Minibinder design against a DUF222 domain-containing protein from Mycobacteriales

Target sequence: MFSHDDRLATAIRQLAVDARLVEVTRETGSQIHVADTLDQATRYVDDVRALILDEAVPSDVKRRVAPGLFRLALESAAQQLFYAKRHRSGASRLETEQRWSDVKKTRNRLALAVHDDPDKDLSGWLAQRDGRKSTVRIANAGVHGADVDISWGTVNDLQKVVDGILTS

Starting binder sequence: MHIFGIQSFTHKEKRKGRKITYNNFPIYFEKEGKKYMLIVINIKEKDEEGRERERWLFVEVEL

The predicted pose of the binder on its target:
Amino acid sequence: MFSHDDRLATAIRQLAVDARLVEVTRETGSQIHVADTLDQATRYVDDVRALILDEAVPSDVKRRVAPGLFRLALESAAQQLFYAKRHRSGASRLETEQRWSDVKKTRNRLALAVHDDPDKDLSGWLAQRDGRKSTVRIANAGVHGADVDISWGTVNDLQKVVDGILTS
Amino acid sequence: MHIFGIQSFTHKEKRKGRKITYNNFPIYFEKEGKKYMLIVINIKEKDEEGRERERWLFVEVEL
């Protein structure tokens, strides 16, 4: 069925020096999704799940690709939290976008979202819930193709961290 | 460009009321004397309200 309700979006992401993600998304159906930005972090977690389930992908390739997806998931969740907090406080959209764009590292973006200060020490927040430290460590592992353990358990931890951010 | 390997598999699950189908199509190819893997993943979702969403992921990795 051809429909004017179809939405197509393409995103290109650099996951590692030698790995690039192209993601094409199409949405159709009887209802418009109200909170597309709130759902994006869960999409990246599902992307990691899809990667892990692919038995034809060697584990060393998974270790090279997954950290970038972890970063995208965490930063998407942090962005949604930050924008929601700024909106509730009456901050302008333009100011909010500028503050977000000025911060580049995942840890600083998390601090910005959690503490409204990208330079605030994140150690308390990282210790508050199991899996936060290890998940952020995996997200930061990308430069050397990391000797991190990527498994169903670590993806479930990512999901829990993302869910916790989104419900803060 | 010379394709020298193609595989496929499907995995289905249900999570938080969403039906999710993963279709994976890794492609191994060579170009300019270097070997690559193209990770191709299709993810189809249908929620309880009948809304459908489809994503394609393409990840090119030098081997």

All structures and binding outcomes here are computed predictions, not measurements.

Round 1. L63E causes a large predicted loss against the starting design, which remains the reference. The binder's terminal Leu63 only grazes target Val61, yet the variant cannot be placed reliably on the target. An added charge beside this hydrophobic residue may be unfavorable, though so light a contact hardly explains the size of the loss.

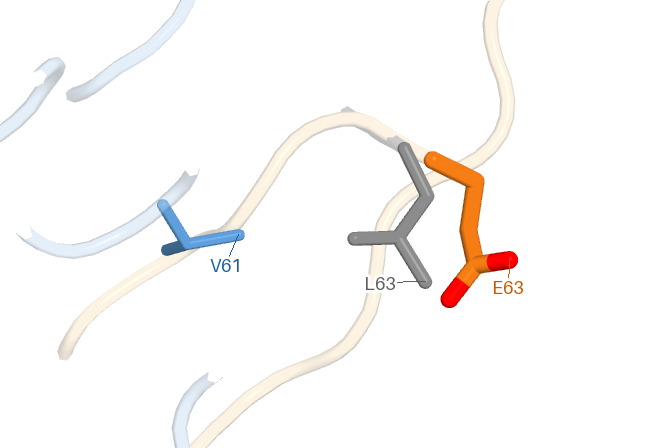
L63E near target Val61, overlaid on the earlier pose, with the old side chain gray, the new one orange and target residues blue. In every panel, a dashed line is a polar contact in that particular model; the description keeps to bonds found in a majority of the models.

Round 2. I20L+V59I+E62L improves predicted binding and becomes the reference. Leu20 rests against target Asp46, which isoleucine only brushed. In the binder's fourth strand, Ile59 retains target Leu21 and Val65 but loses Leu15. Leu62 keeps the backbone hydrogen bonds to target Asp18 and Arg64 and adds packing on Asp18. Removing an acid beside that aspartate may help, but no change is isolated.

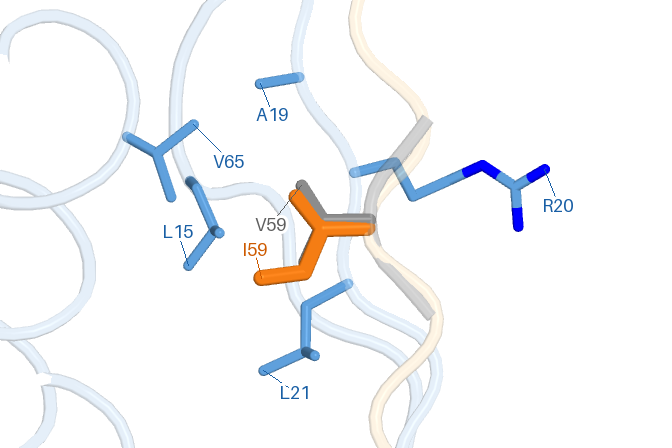
V59I with target Leu15, Ala19, Arg20, Leu21 and Val65.

Round 3. E52K+I59Q gives a large predicted loss and is dropped. No dependable complex emerges. Binder Glu52 scarcely reaches target Thr28, whereas Ile59 lies against target Leu21 and Val65, so a polar amide in that hydrophobic patch is the likelier cause.

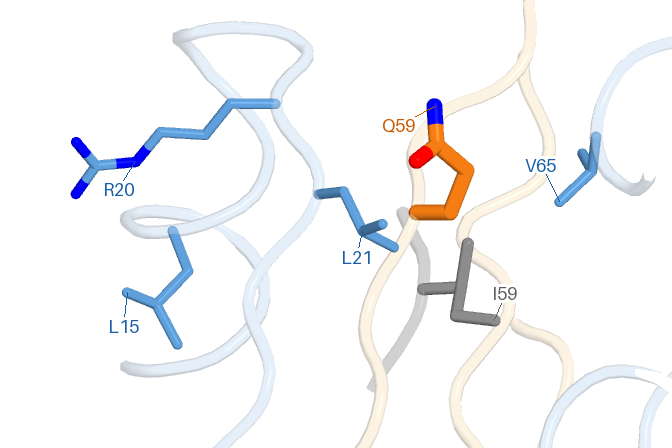
I59Q with target Leu15, Arg20, Leu21 and Val65.

Round 4. P26V is predicted to bind more tightly and becomes the reference. Both residues contact target Ala56 from the binder's second strand. Valine suits a strand better than proline and restores a backbone NH, which may help seat the sheet. Consistent with this, binder Gln7, Ile41 and Arg53 gain packing on target Ala56, Leu51 and Glu27, respectively.

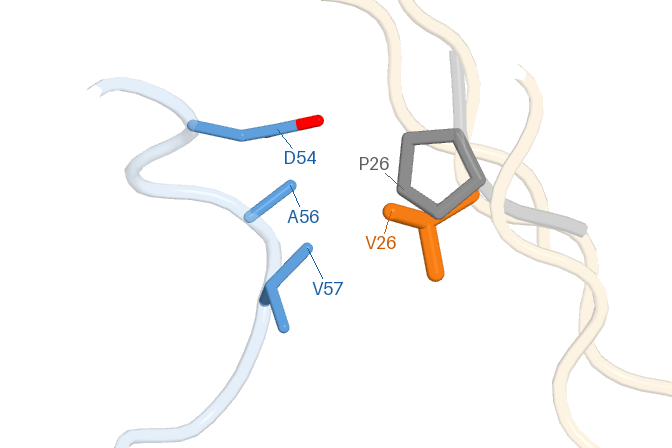
P26V with target Asp54, Ala56 and Val57.

Round 5. With L57F+L62R, predicted binding is sharply reduced, and the reference stands. Phe57 keeps leucine's contacts with target Leu21 and Asp47 and also reaches Glu23. Arg62 still bonds to target Arg64 through its backbone but loses both the backbone pairing and the packing with Asp18. The ring may crowd the interface, or the arginine may unsettle the end of the strand.

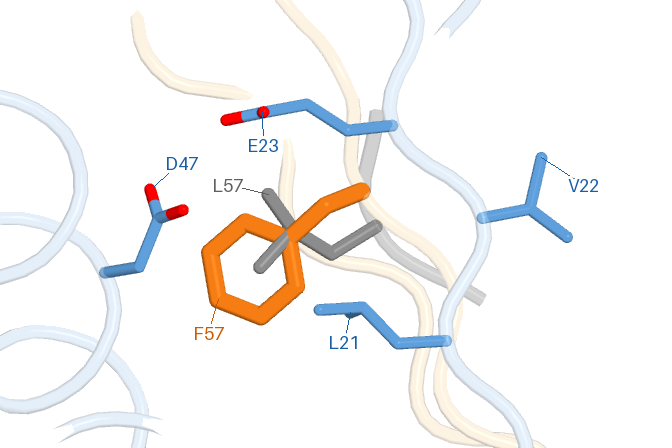
L57F with target Leu21, Val22, Glu23 and Asp47.

Round 6. N24V produces a large predicted loss and is not kept. Binder Asn24 hydrogen-bonds to target Asp54 and the backbone of Ala50. Valine's side chain can do neither, and the binder no longer finds a convincing position, suggesting that this site needs a polar partner.

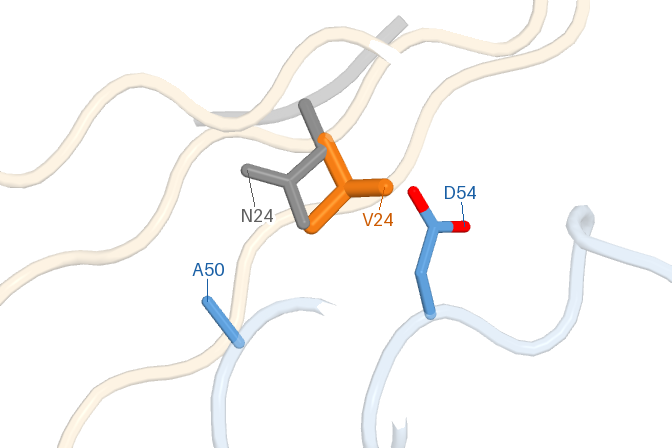
N24V overlaid on the earlier pose, with target Ala50 and Asp54.

Round 7. Q7E+E60Q is predicted to bind more weakly and is set aside. Position 7 still touches target Ala56, and position 60 still pairs with the backbone of target Arg20, so the contacts do not explain the result. Adding an acid near target Asp54, or removing one beside Arg20, could be responsible.

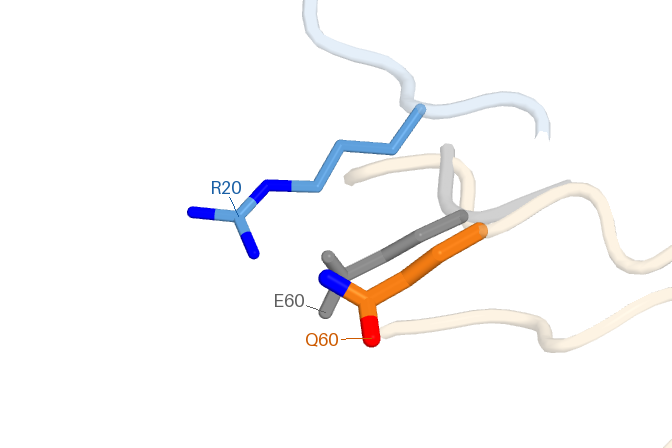
E60Q with target Arg20.

Round 8. R15I+L57T brings a predicted gain and becomes the reference. Ile15, in the binder's first strand, preserves packing on target Arg49 without arginine's competing positive charge. Thr57 preserves contact with target Leu21 and Asp47 and adds a hydrogen bond to Asp47. Either could contribute. Elsewhere, binder Arg55 gains a salt bridge to target Asp46, while Arg53 loses one to target Glu27.

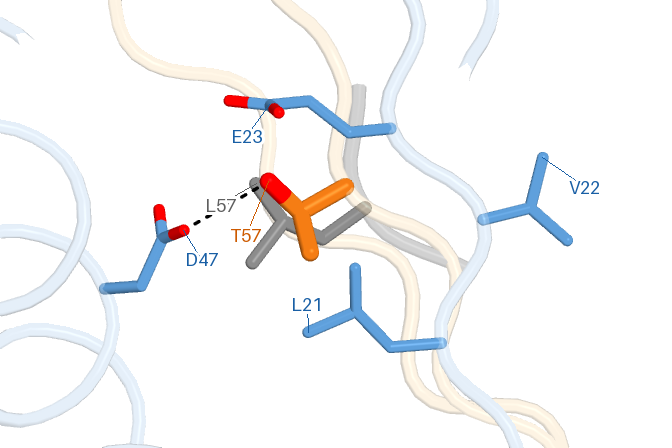
L57T with target Leu21, Val22, Glu23 and Asp47.

Round 9. R55Q+I59E+E60D greatly reduces predicted binding and is discarded. The complex is too uncertain for contacts to be read. The changes remove the charge with which Arg55 bridges target Asp46 and Asp47, put an acid where Ile59 meets target Leu21 and Val65, and shorten the side chain that bridges target Arg20. The loss cannot be pinned on any one.

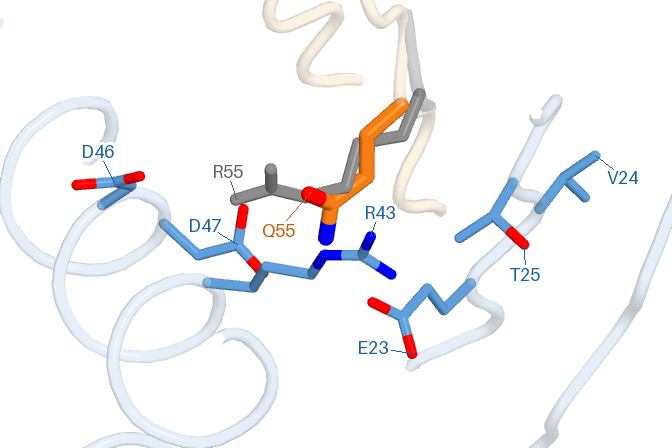
R55Q overlaid on the earlier pose, with target Glu23, Val24, Thr25, Arg43, Asp46 and Asp47.

Round 10. T10K+M37L+E48K leaves predicted binding essentially unchanged, so the reference stays. Binder positions 10 and 48 make no lasting target contact before or after. In the third strand, Leu37 covers target Pro58 and Val61 as methionine does, suggesting that either hydrophobic side chain serves.

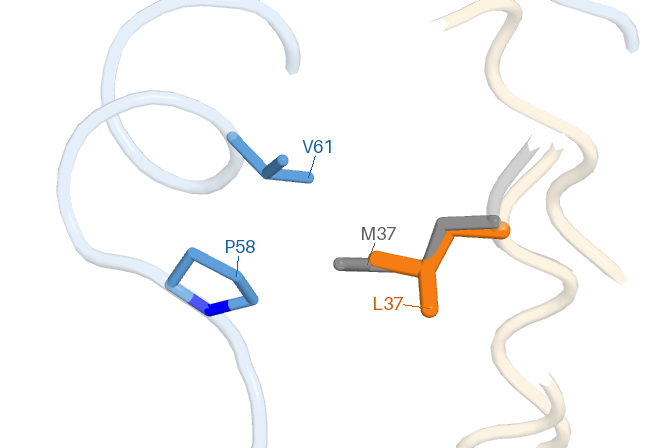
M37L with target Pro58 and Val61.

Round 11. W56D makes little difference to predicted binding and is not adopted. Binder position 56 pairs with target Val24 through the backbone, and aspartate keeps that bond. This probably explains why losing the large ring costs so little.

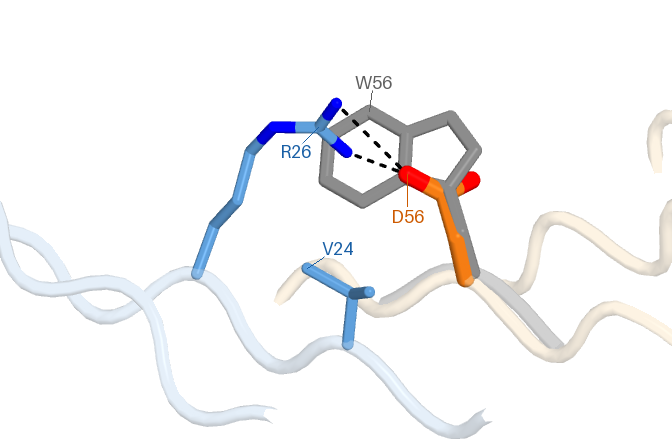
W56D with target Val24 and Arg26.

Round 12. With G5K+S8T, predicted binding is about the same, and neither change is kept. Both positions lie in the binder's first strand, and neither engages the target consistently with its old or new side chain.

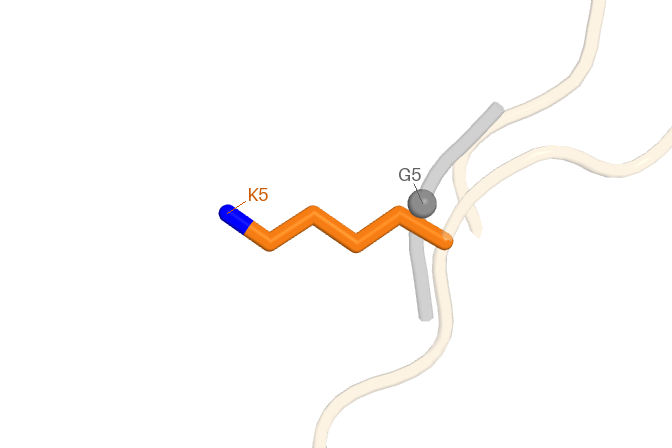
G5K, with no target residue close enough to draw.

Round 13. R18Q results in a predicted loss, leaving the reference in place. Binder Arg18 forms a salt bridge with target Asp46, while glutamine holds no stable contact. Binder Arg55 also loses its bridge to target Asp47. A positive charge at position 18 appears to help anchor the binder on this acidic stretch of helix.

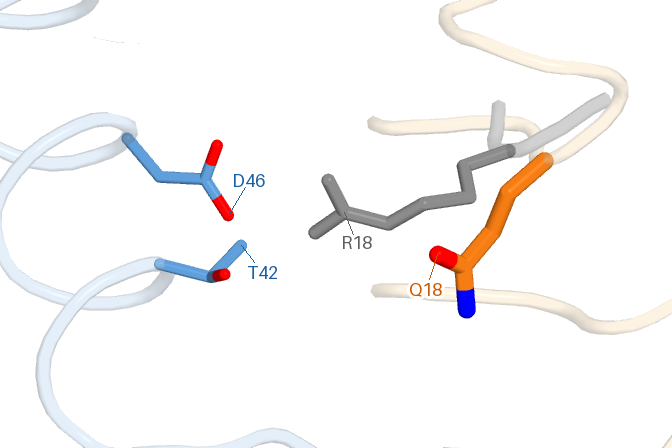
R18Q with target Thr42 and Asp46.

Round 14. K31I leaves predicted binding level and is not retained. Neither lysine nor isoleucine at this second-strand position has a regular target partner, so the added hydrophobic surface has nothing evident to offer the interface.

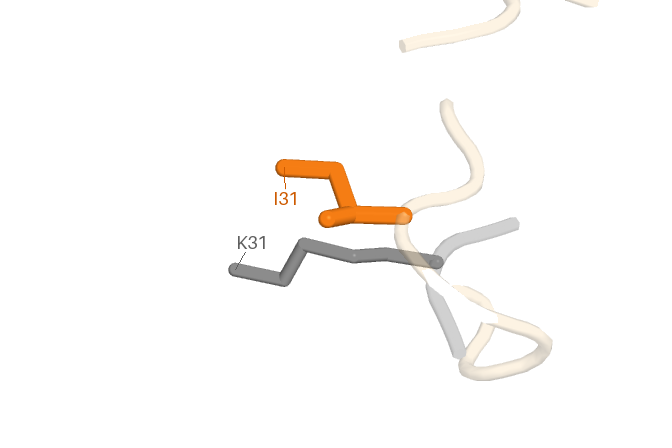
K31I, with no target residue close enough to draw.

Round 15. T10K+E30K+W56D is predicted to bind far more weakly and is dropped. The binder has no reliable placement. In the reference, positions 10 and 30 lack persistent target contacts and position 56 binds through its backbone, so the contacts offer no explanation. T10K and W56D were tolerated in separate rounds, which points to E30K or the combination.

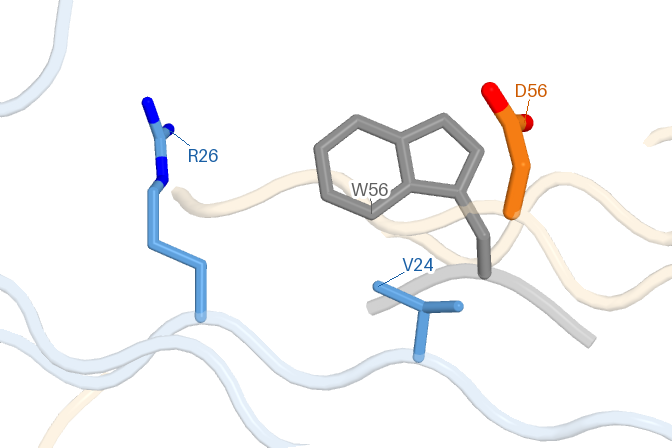
W56D overlaid on the earlier pose, with target Val24 and Arg26.

Round 16. For K19E+E30K+W56D, predicted binding is roughly unchanged, and the reference holds. Binder positions 19 and 30 stay out of regular contact, and Asp56 pairs with the backbone of target Val24. E30K is therefore tolerated in this setting, and the previous loss seems to depend on the combination.

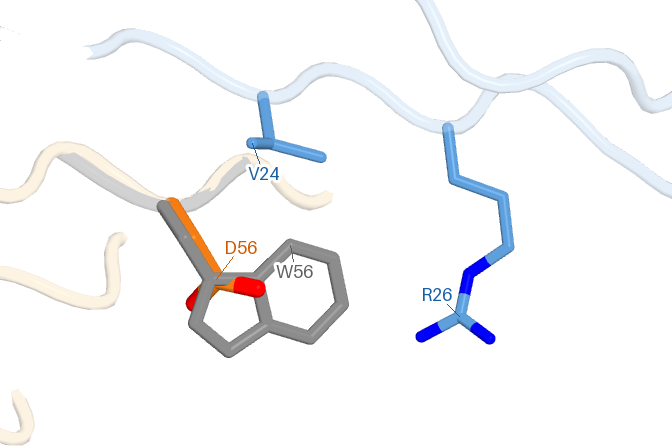
W56D with target Val24 and Arg26.

Round 17. I41W reduces predicted binding and is not carried forward. Binder Ile41 sits on target Ala50, while tryptophan spreads across Asp47, Ala50 and Leu51 and hydrogen-bonds to Asp47. However, binder Asn24, Ile39 and Arg55 lose interactions with target Asp54, Leu51 and Asp46, respectively. The ring may gain its contacts by displacing its neighbors.

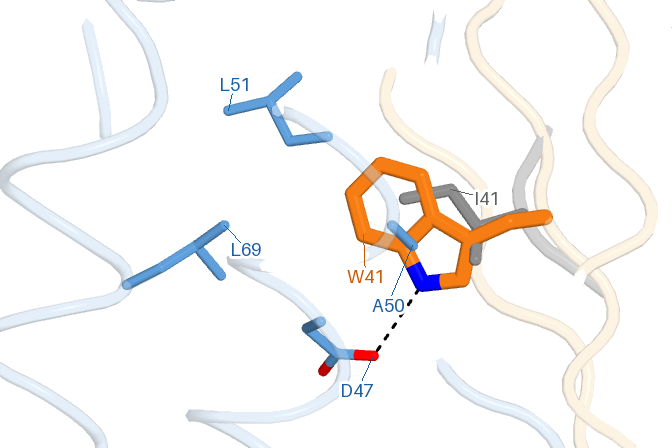
I41W with target Asp47, Ala50, Leu51 and Leu69.

Round 18. I39V has no clear effect on predicted binding and is not taken up. The shorter side chain keeps target Val57 but no longer reaches Leu51, a contact that seems dispensable here.

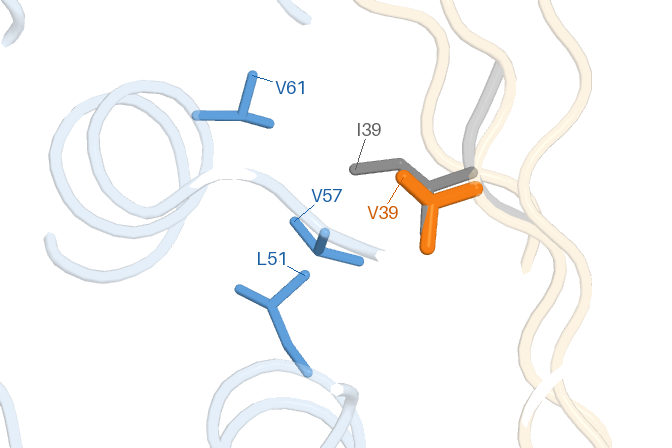
I39V with target Leu51, Val57 and Val61.

The best design is the reference from round 8. It carries R15I+I20L+P26V+L57T+V59I+E62L, has a confidently modelled interface and is predicted to bind far more tightly than the start.

Final binder sequence: MHIFGIQSFTHKEKIKGRKLTYNNFVIYFEKEGKKYMLIVINIKEKDEEGRERERWTFIEVLL

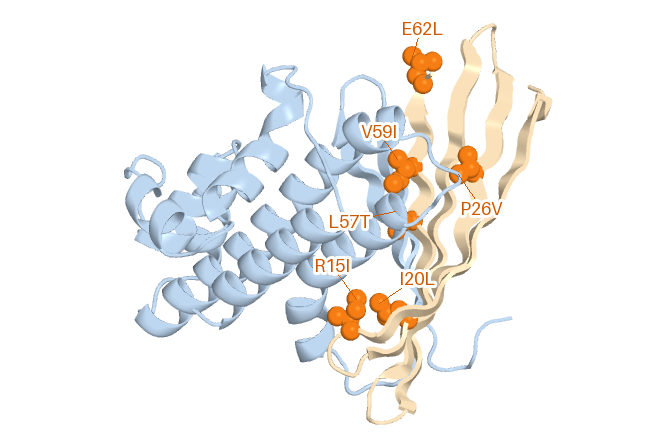
The final complex, with the target pale blue, the binder pale orange and side chains that differ from the start as orange spheres.

The predictions favor a binder that extends the target's sheet, with binder positions 54, 56, 58, 60 and 62 pairing through the backbone with target Arg26, Val24, Val22, Arg20 and Asp18. Between them, the preferred designs have hydrophobic Ile59 against target Leu21 and Val65, and small, polar Thr57 bonding to Asp47, though both arrived alongside other changes.

Over the target's helices, the predictions favor Arg18 facing target Asp46, Asn24 bonding to Asp54, and valine over proline at binder position 26. Moderate hydrophobic side chains suit binder positions 37, 39 and 41, and leucine is preferred to glutamate at 63. With less direct evidence, they support Arg55 against the target's aspartates, Glu60 beside target Arg20, and uncharged residues at binder positions 15 and 62.

They argue against removing the polar groups at binder positions 18 and 24, placing tryptophan at 41, and probably putting polar residues at 59. Changes that are tolerated separately can still bring a large predicted loss when combined.